# Antibody Fv mutations against a ricin B lectin domain-containing protein

The target was a ricin B lectin domain-containing protein from *Fibularhizoctonia psychrophila*.

Target sequence: MSLPSGYYLIKHQRSNKNVSRYRIEDKSLNPKRVLVLPDSTDSYDDPVWIIESSGDGNYHFTNRGGAASVINGNIYCNILRSEGNDVWQVKPGPGPNVFQITNSEGLNWSVNNTDDYSQIATSPSPDFFVITPCQE

Starting Fv, numbered sequentially along each chain (H: heavy, L: light; target residues carry no prefix): VH: DVQLKQSGSSLVQPSQSLSVTCTVSGFSLLIYALHWVRQSPGKGLEWLGVIKYNSKAIYNAAFISRLSITKDNSKSQVFFKMNSLQARDTAIYYCARLGPILGLGQSSHYWGQGTSVTVSS VL: DIQVTQTPSSLSASLGGKVTITCKTSQDVIDELAWYQHKPGKGPRLLIHYADILAPGIPSRFSGSGSGRDYSFSISNLEPEDIATYYCLQIFSKPTFGGGTKLEIK

Folding the sequences together gives this model.
Amino acid sequence: MSLPSGYYLIKHQRSNKNVSRYRIEDKSLNPKRVLVLPDSTDSYDDPVWIIESSGDGNYHFTNRGGAASVINGNIYCNILRSEGNDVWQVKPGPGPNVFQITNSEGLNWSVNNTDDYSQIATSPSPDFFVITPCQE
Amino acid sequence: DVQLKQSGSSLVQPSQSLSVTCTVSGFSLLIYALHWVRQSPGKGLEWLGVIKYNSKAIYNAAFISRLSITKDNSKSQVFFKMNSLQARDTAIYYCARLGPILGLGQSSHYWGQGTSVTVSS
Amino acid sequence: DIQVTQTPSSLSASLGGKVTITCKTSQDVIDELAWYQHKPGKGPRLLIHYADILAPGIPSRFSGSGSGRDYSFSISNLEPEDIATYYCLQIFSKPTFGGGTKLEIK
Repeated sequence: MSLPSGYYLIKHQRSNKNVSRYRIEDKSLNPKRVLVLPDSTDSYDDPVWIIESSGDGNYHFTNRGGAASVINGNIYCNILRSEGNDVWQVKPGPGPNVFQITNSEGLNWSVNNTDDYSQIATSPSPDFFVITPCQE
Repeated sequence: DVQLKQSGSSLVQPSQSLSVTCTVSGFSLLIYALHWVRQSPGKGLEWLGVIKYNSKAIYNAAFISRLSITKDNSKSQVFFKMNSLQARDTAIYYCARLGPILGLGQSSHYWGQGTSVTVSS
Repeated sequence: DIQVTQTPSSLSASLGGKVTITCKTSQDVIDELAWYQHKPGKGPRLLIHYADILAPGIPSRFSGSGSGRDYSFSISNLEPEDIATYYCLQIFSKPTFGGGTKLEIK
């Protein structure tokens, strides 16, 4: 099953926490952490991911202009778009709109620590994310 | 390139409603929130409200009882409506994108051209 | 809601001089504070965002600083086109403008 290219929200299924960059980041152009976040109504930033299919089951995930990439075993949004591990596949998970997000090396997006503001890591073990289209 | 184009100026009778449409290009309302701000003589700049990516609106408490912000994502349009206008509501009304701040040397804040609204006394 | 107190409400300064304007917020806004220039008949012009980052095309004689609840904005080497009203804006929560500072050059 494929995702159409479009605009999406991502939550970590087990913890039910939002997955995105946080509005409070360092002011550099270094890669930005992708975190689990509490449900918050006090942010006016957009948590929306752009998920783009390149065909053949490959995807790019972009949040606030940065492409989701693996750096030292963790998920970052890379602002400067350097060469890297920014190609993803999605596999169906247990339930509607639930997916495993993986790469060609068999590393999955994984929430090892579900505390608020913990960074998404990678793992050979599956973890699951709810990916829902932004709709009116 | 990012543009915010507003509908034109109005002369409004007291107790009537103001409607302003902001049409955006160069970005998606599915990603970016759009704010409304007014500049009144002697009172300066006042934030009025915002409509977010998910079509939820948040309003300045002073205006919440008479203000409605909605949008049509497919038309890239945001609709501002304010009821029960009085002379003190005479102002220039702006739509604006006020973030996010990216630190990439790009402007993160963009403004419409403004809509001049006069409420006859 | 966050209260923003901007001081002073007006300033007079000489060409080539320096002015400083401050904004205090009722709670920490985590550098989500901007500085705007507003002139009659024109829309607001962003000068500084994220407390201390110059907007594109803004000369370096404009600067911002501060953190937490205390923010400052300065203009050095004042020029005649700097005659304007200046506002801070916090966008951490429901945006709130400061009361403004009217700058005159004598």

All structures and mutation effects described here were computed, and none was measured.

## 1. H:Y53R

In CDR-H2 of the starting design, H:Y53 lay against target residues L9, P47 and V48. Replacing it with arginine was expected to make little difference, and the starting design remained the current lead.

H:R53 kept L9 and V48 and formed a salt bridge with D46, but no longer touched P47, and H:I31 lost I50. The new charge pair may have offset the loss of nonpolar contact.

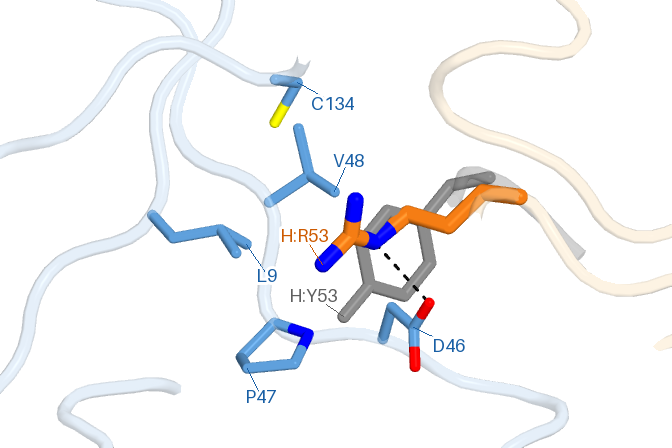
H:Y53R near L9, D46, P47 and V48, with the old side chain in gray, the new one in orange and target residues in blue. Throughout, dashed lines are the polar contacts of just the one model drawn; some don't hold up in repeat predictions, and the text doesn't count them.

## 2. H:L30Y + H:P100V + L:D31N

H:L30 in CDR-H1 touched Y7 and C134, H:P100 in CDR-H3 touched R64, and L:D31 in CDR-L1 formed a salt bridge with K27. Together the mutations were expected to hurt, and they were dropped.

H:Y30 retained only Y7, H:V100 merely grazed R64, and L:N31 made no stable contact. Removing the charge opposite K27 was a plausible cause, but all the mutated sites lost contact and their effects could not be separated.

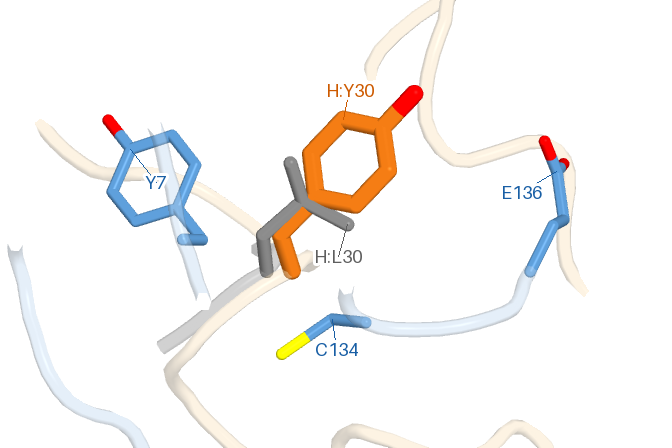
H:L30Y with target residues Y7, C134 and E136.

## 3. L:Y50E

L:Y50 in CDR-L2 rested against K27, hydrogen-bonded to it through the backbone, and also bonded to the backbone of E25. The glutamate variant was expected to bind about as well as the current lead and was not kept.

L:E50 preserved the K27 contacts without forming a salt bridge, and the E25 bond disappeared. Elsewhere, H:K52 and L:I91 engaged Y44, and L:F92 reached I24. The tyrosine appeared dispensable, perhaps because a backbone bond can survive a change of side chain.

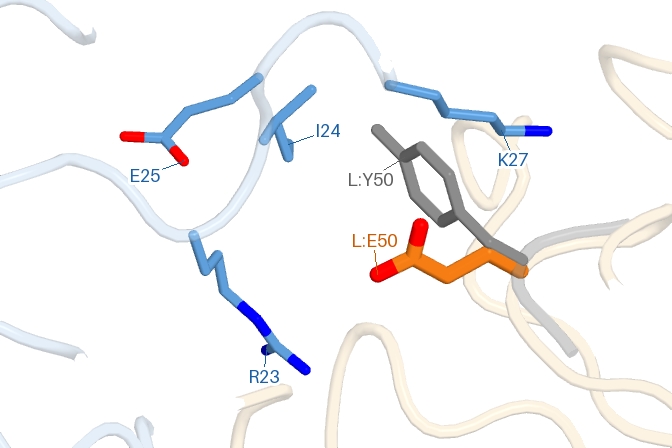
L:Y50E with target residues R23, I24, E25 and K27.

## 4. H:S28W

The small CDR-H1 residue H:S28 sat against Y7, on a target strand. Tryptophan here was expected to give a weaker binder, so serine stayed.

H:W28 still touched Y7 and found no further partner. The contacts did not explain the decline, although the bulky ring may have been hard to accommodate.

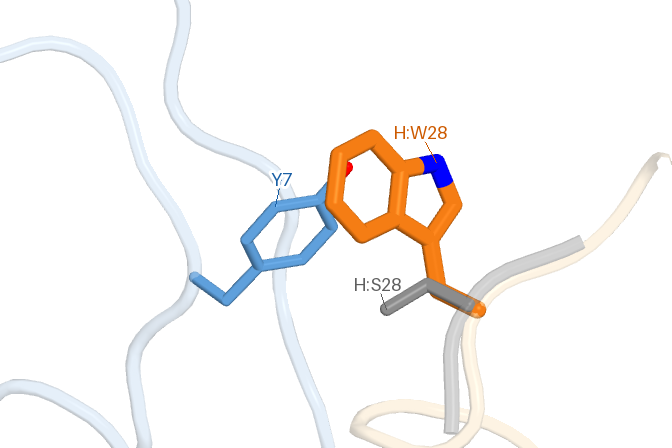
H:S28W beside target residue Y7.

## 5. L:F92Q

L:F92 in CDR-L3 leaned on R23, in a target loop. The change to glutamine was expected to hurt and was discarded.

L:Q92 made only marginal contact with R23, and L:Y50 lost its bond to E25. A flexible polar side chain probably covered this loop less well than a hydrophobic one.

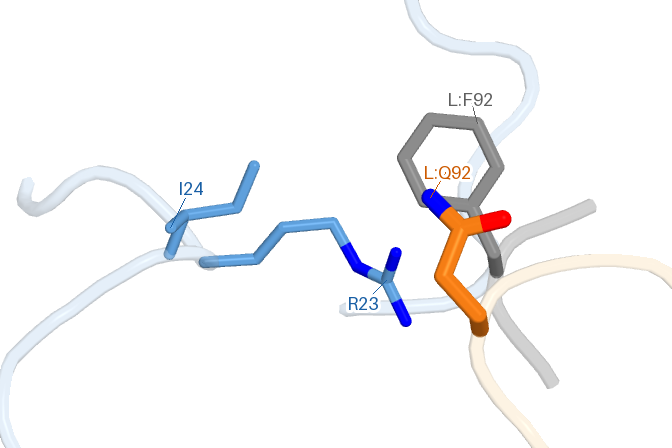
L:F92Q with target residues R23 and I24.

## 6. H:P100L + L:I30H

H:P100 contacted R64, while L:I30 in CDR-L1 contacted I24. The double mutant was expected to be a stronger binder and became the current lead.

H:L100 now lay against R23, and L:H30 maintained the I24 contact. H:K52 gained a contact with Y44, and L:I91 a backbone hydrogen bond to it. Leucine's longer reach may have contributed, but neither mutation was tested alone. The same Y44 contacts had appeared in step 3 without a net benefit.

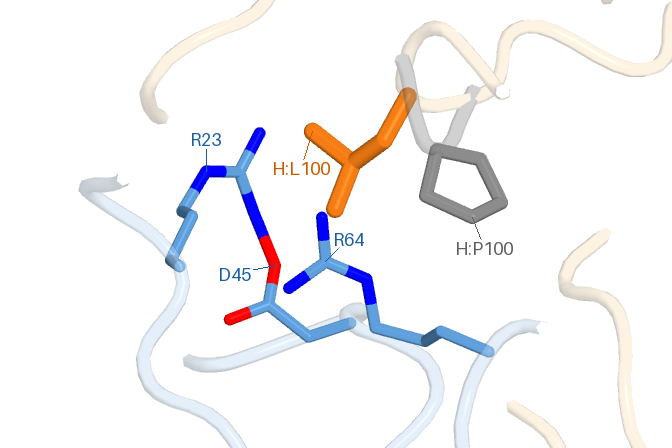
H:P100L with target residues R23, D45 and R64.

## 7. H:I58T

H:I58 in CDR-H2 had touched Y44 in the starting design but had no stable partner in the current lead. Threonine was expected to be neutral and was not adopted.

H:T58 likewise made no lasting contact, consistent with a peripheral position. H:L102 picked up K27, while L:I91 lost its bond to Y44.

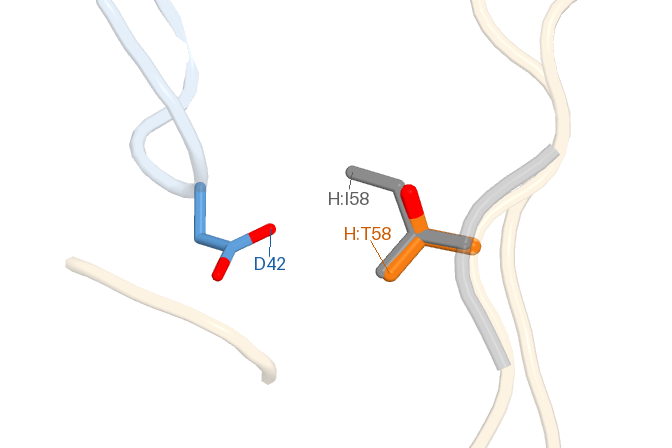
H:I58T near target residue D42.

## 8. L:D52T

L:D52 in CDR-L2 formed a salt bridge with K27. With threonine in its place, expected binding was essentially unchanged, and the aspartate was retained.

L:T52 hydrogen-bonded to K27, H:L102 gained R64, and H:A33 lost Y44. A neutral polar partner seemed sufficient here, possibly because L:D31 still supplied a negative charge near the lysine.

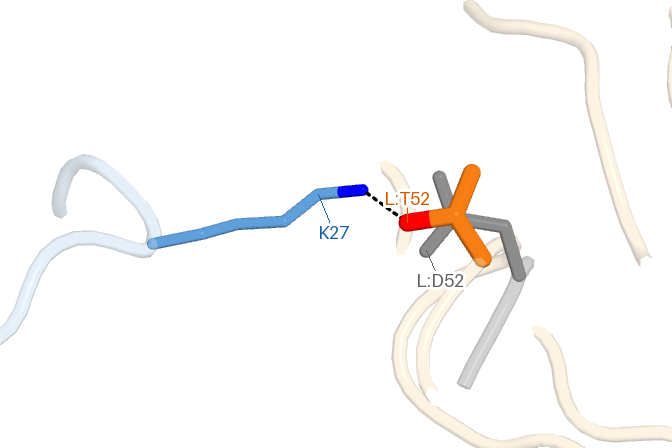
L:D52T beside target residue K27.

## 9. H:L30D + L:H30N

In the current lead, H:L30 touched Y7 and E136, and L:H30 touched I24. This pair of mutations was expected to produce a much weaker binder and was rejected.

The complex could not be modelled reliably, so no new contacts could be assigned. Aspartate may have been repelled by E136 and poorly suited to the Y7 ring, while asparagine may have covered I24 less well. Either mutation, or both, could have been responsible.

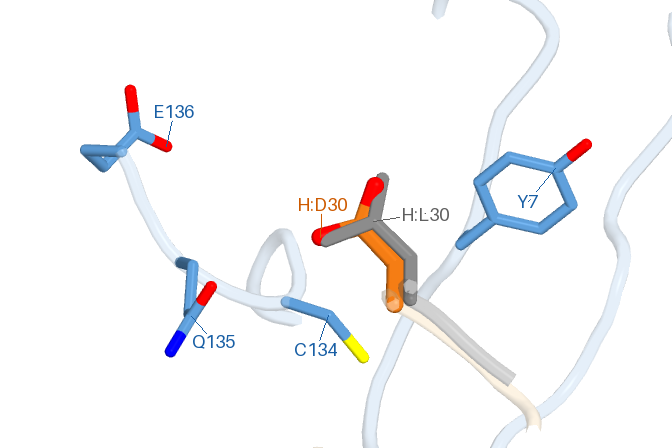
H:L30D with target residues Y7, C134, Q135 and E136.

## 10. H:L100Q + L:F92Y

H:L100 rested on R23, while L:F92 touched I24 and made a backbone hydrogen bond to R23. The combination was expected neither to help nor to hurt, and the current lead stood.

H:Q100 only brushed R23, D45 and R64. L:Y92 kept the backbone bond and shifted its side-chain contact from I24 to R23. H:L102 gained K27, whereas H:A33 and L:I91 lost Y44 and L:Y50 lost E25. The tyrosine ring may have compensated for the looser contact between H:Q100 and R23.

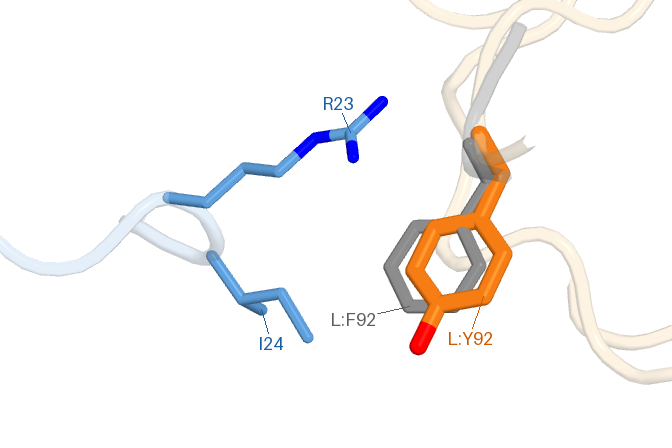
L:F92Y with target residues R23 and I24.

## 11. L:E32L

L:E32 in CDR-L1 formed a salt bridge with R23. Substituting leucine was expected to help, and this variant became the current lead.

L:L32 made a nonpolar contact with R23 in place of the charge pair. H:I58 gained Y44 and H:L102 gained K27, while H:A33 and H:K52 lost Y44 and L:Y50 lost E25. Arginine offers a hydrocarbon stem as well as a charge, and covering it may have been worth more than a salt bridge that competed with water.

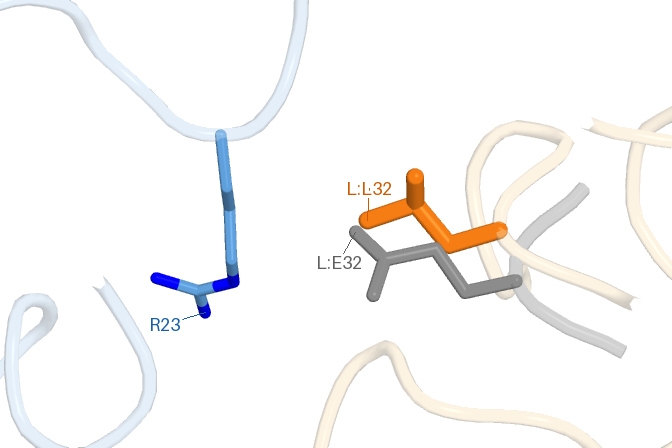
L:E32L beside target residue R23.

## 12. L:L32N

The newly introduced L:L32, which lay against R23, was changed to asparagine. A weaker binder was expected, and leucine was kept.

L:N32 had no stable target contact, and H:L100 lost both R23 and R64, although L:Y50 regained its E25 bond. Asparagine resembles leucine in size but offered neither its hydrophobic surface nor glutamate's charge, which supported a nonpolar explanation for step 11.

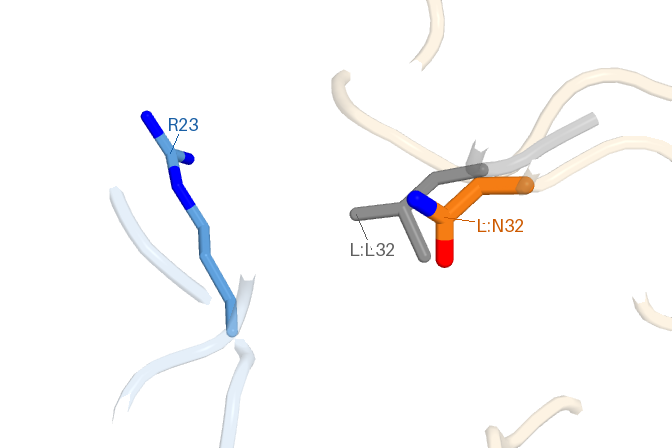
L:L32N beside target residue R23.

## 13. H:I31M

H:I31 in CDR-H1 covered a hydrophobic patch formed by Y7, V48 and I50. Methionine was expected to have no appreciable effect and was not carried forward.

H:M31 touched the same residues, suggesting that the patch accepted either a branched or a linear nonpolar side chain. L:I91 regained its backbone bond to Y44, while H:I58 lost contact with that residue.

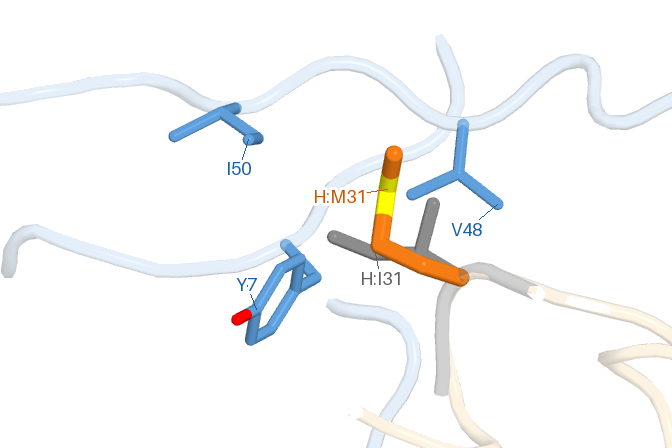
H:I31M with target residues Y7, V48 and I50.

## 14. H:L30V + L:Y50F + L:F92L

H:L30 touched Y7, and L:Y50 lay against K27 with a backbone hydrogen bond to it. L:F92 contacted R23 and I24 and bonded to R23 through the backbone. The triple mutant was expected to be a stronger binder and replaced the current lead.

H:V30 reached C134 as well as Y7. L:F50 kept the K27 contacts, lacking only a hydroxyl that had no target partner in the previous lead. L:L92 retained I24 and the backbone bond but no longer leaned on R23. Smaller or less polar side chains may have fitted more closely, although no mutation could be credited individually.

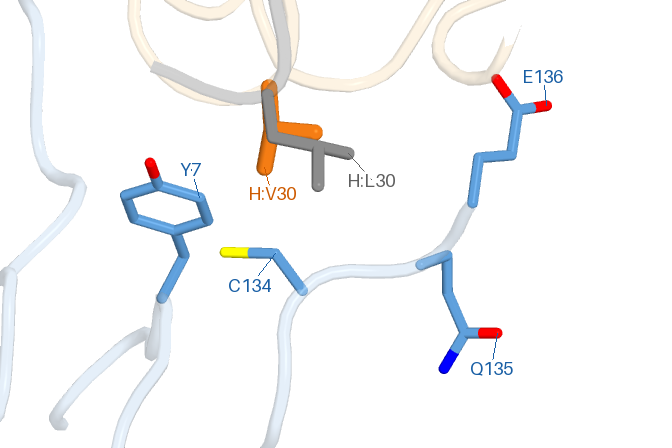
H:L30V with target residues Y7, C134, Q135 and E136.

## Final design

The step 14 variant was the best overall, carrying H:L30V + H:P100L + L:I30H + L:E32L + L:Y50F + L:F92L. Its interface was modelled with confidence, and it was expected to be a much stronger binder than the starting design.

Final sequence: VH: DVQLKQSGSSLVQPSQSLSVTCTVSGFSLVIYALHWVRQSPGKGLEWLGVIKYNSKAIYNAAFISRLSITKDNSKSQVFFKMNSLQARDTAIYYCARLGLILGLGQSSHYWGQGTSVTVSS VL: DIQVTQTPSSLSASLGGKVTITCKTSQDVHDLLAWYQHKPGKGPRLLIHFADILAPGIPSRFSGSGSGRDYSFSISNLEPEDIATYYCLQILSKPTFGGGTKLEIK

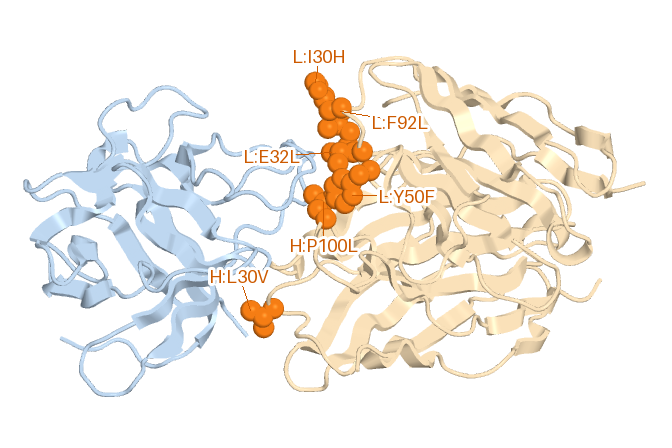
The final complex, with the target in pale blue, the binder in pale orange and side chains that differ from the start as orange spheres.

## What the predictions favored

On the patch formed by Y7, L9, P47, V48, I50 and C134, the predictions favored a small residue at H:28, a compact hydrophobic one at H:30 and an aliphatic one at H:31. Tyrosine and arginine were comparable at H:53.

Around R23, I24 and R64, they favored mostly nonpolar cover. The clearest case was L:L32, which outperformed both a salt-bridging glutamate and asparagine. H:L100, L:H30 and L:L92 also contacted this region, but were introduced only in combinations.

K27 was held by L:F50, L:I53 and H:L102, with salt bridges from L:D31 and L:D52, the latter replaceable by a hydrogen-bonding threonine. Contacts with Y44 and E25 came and went without tracking the outcome.

The predictions argued against tryptophan at H:28 and neutral amides at L:32 or L:92. Less certainly, because these mutations were tested only alongside others, they also disfavored aspartate or tyrosine at H:30, valine at H:100, and asparagine at L:30 or L:31.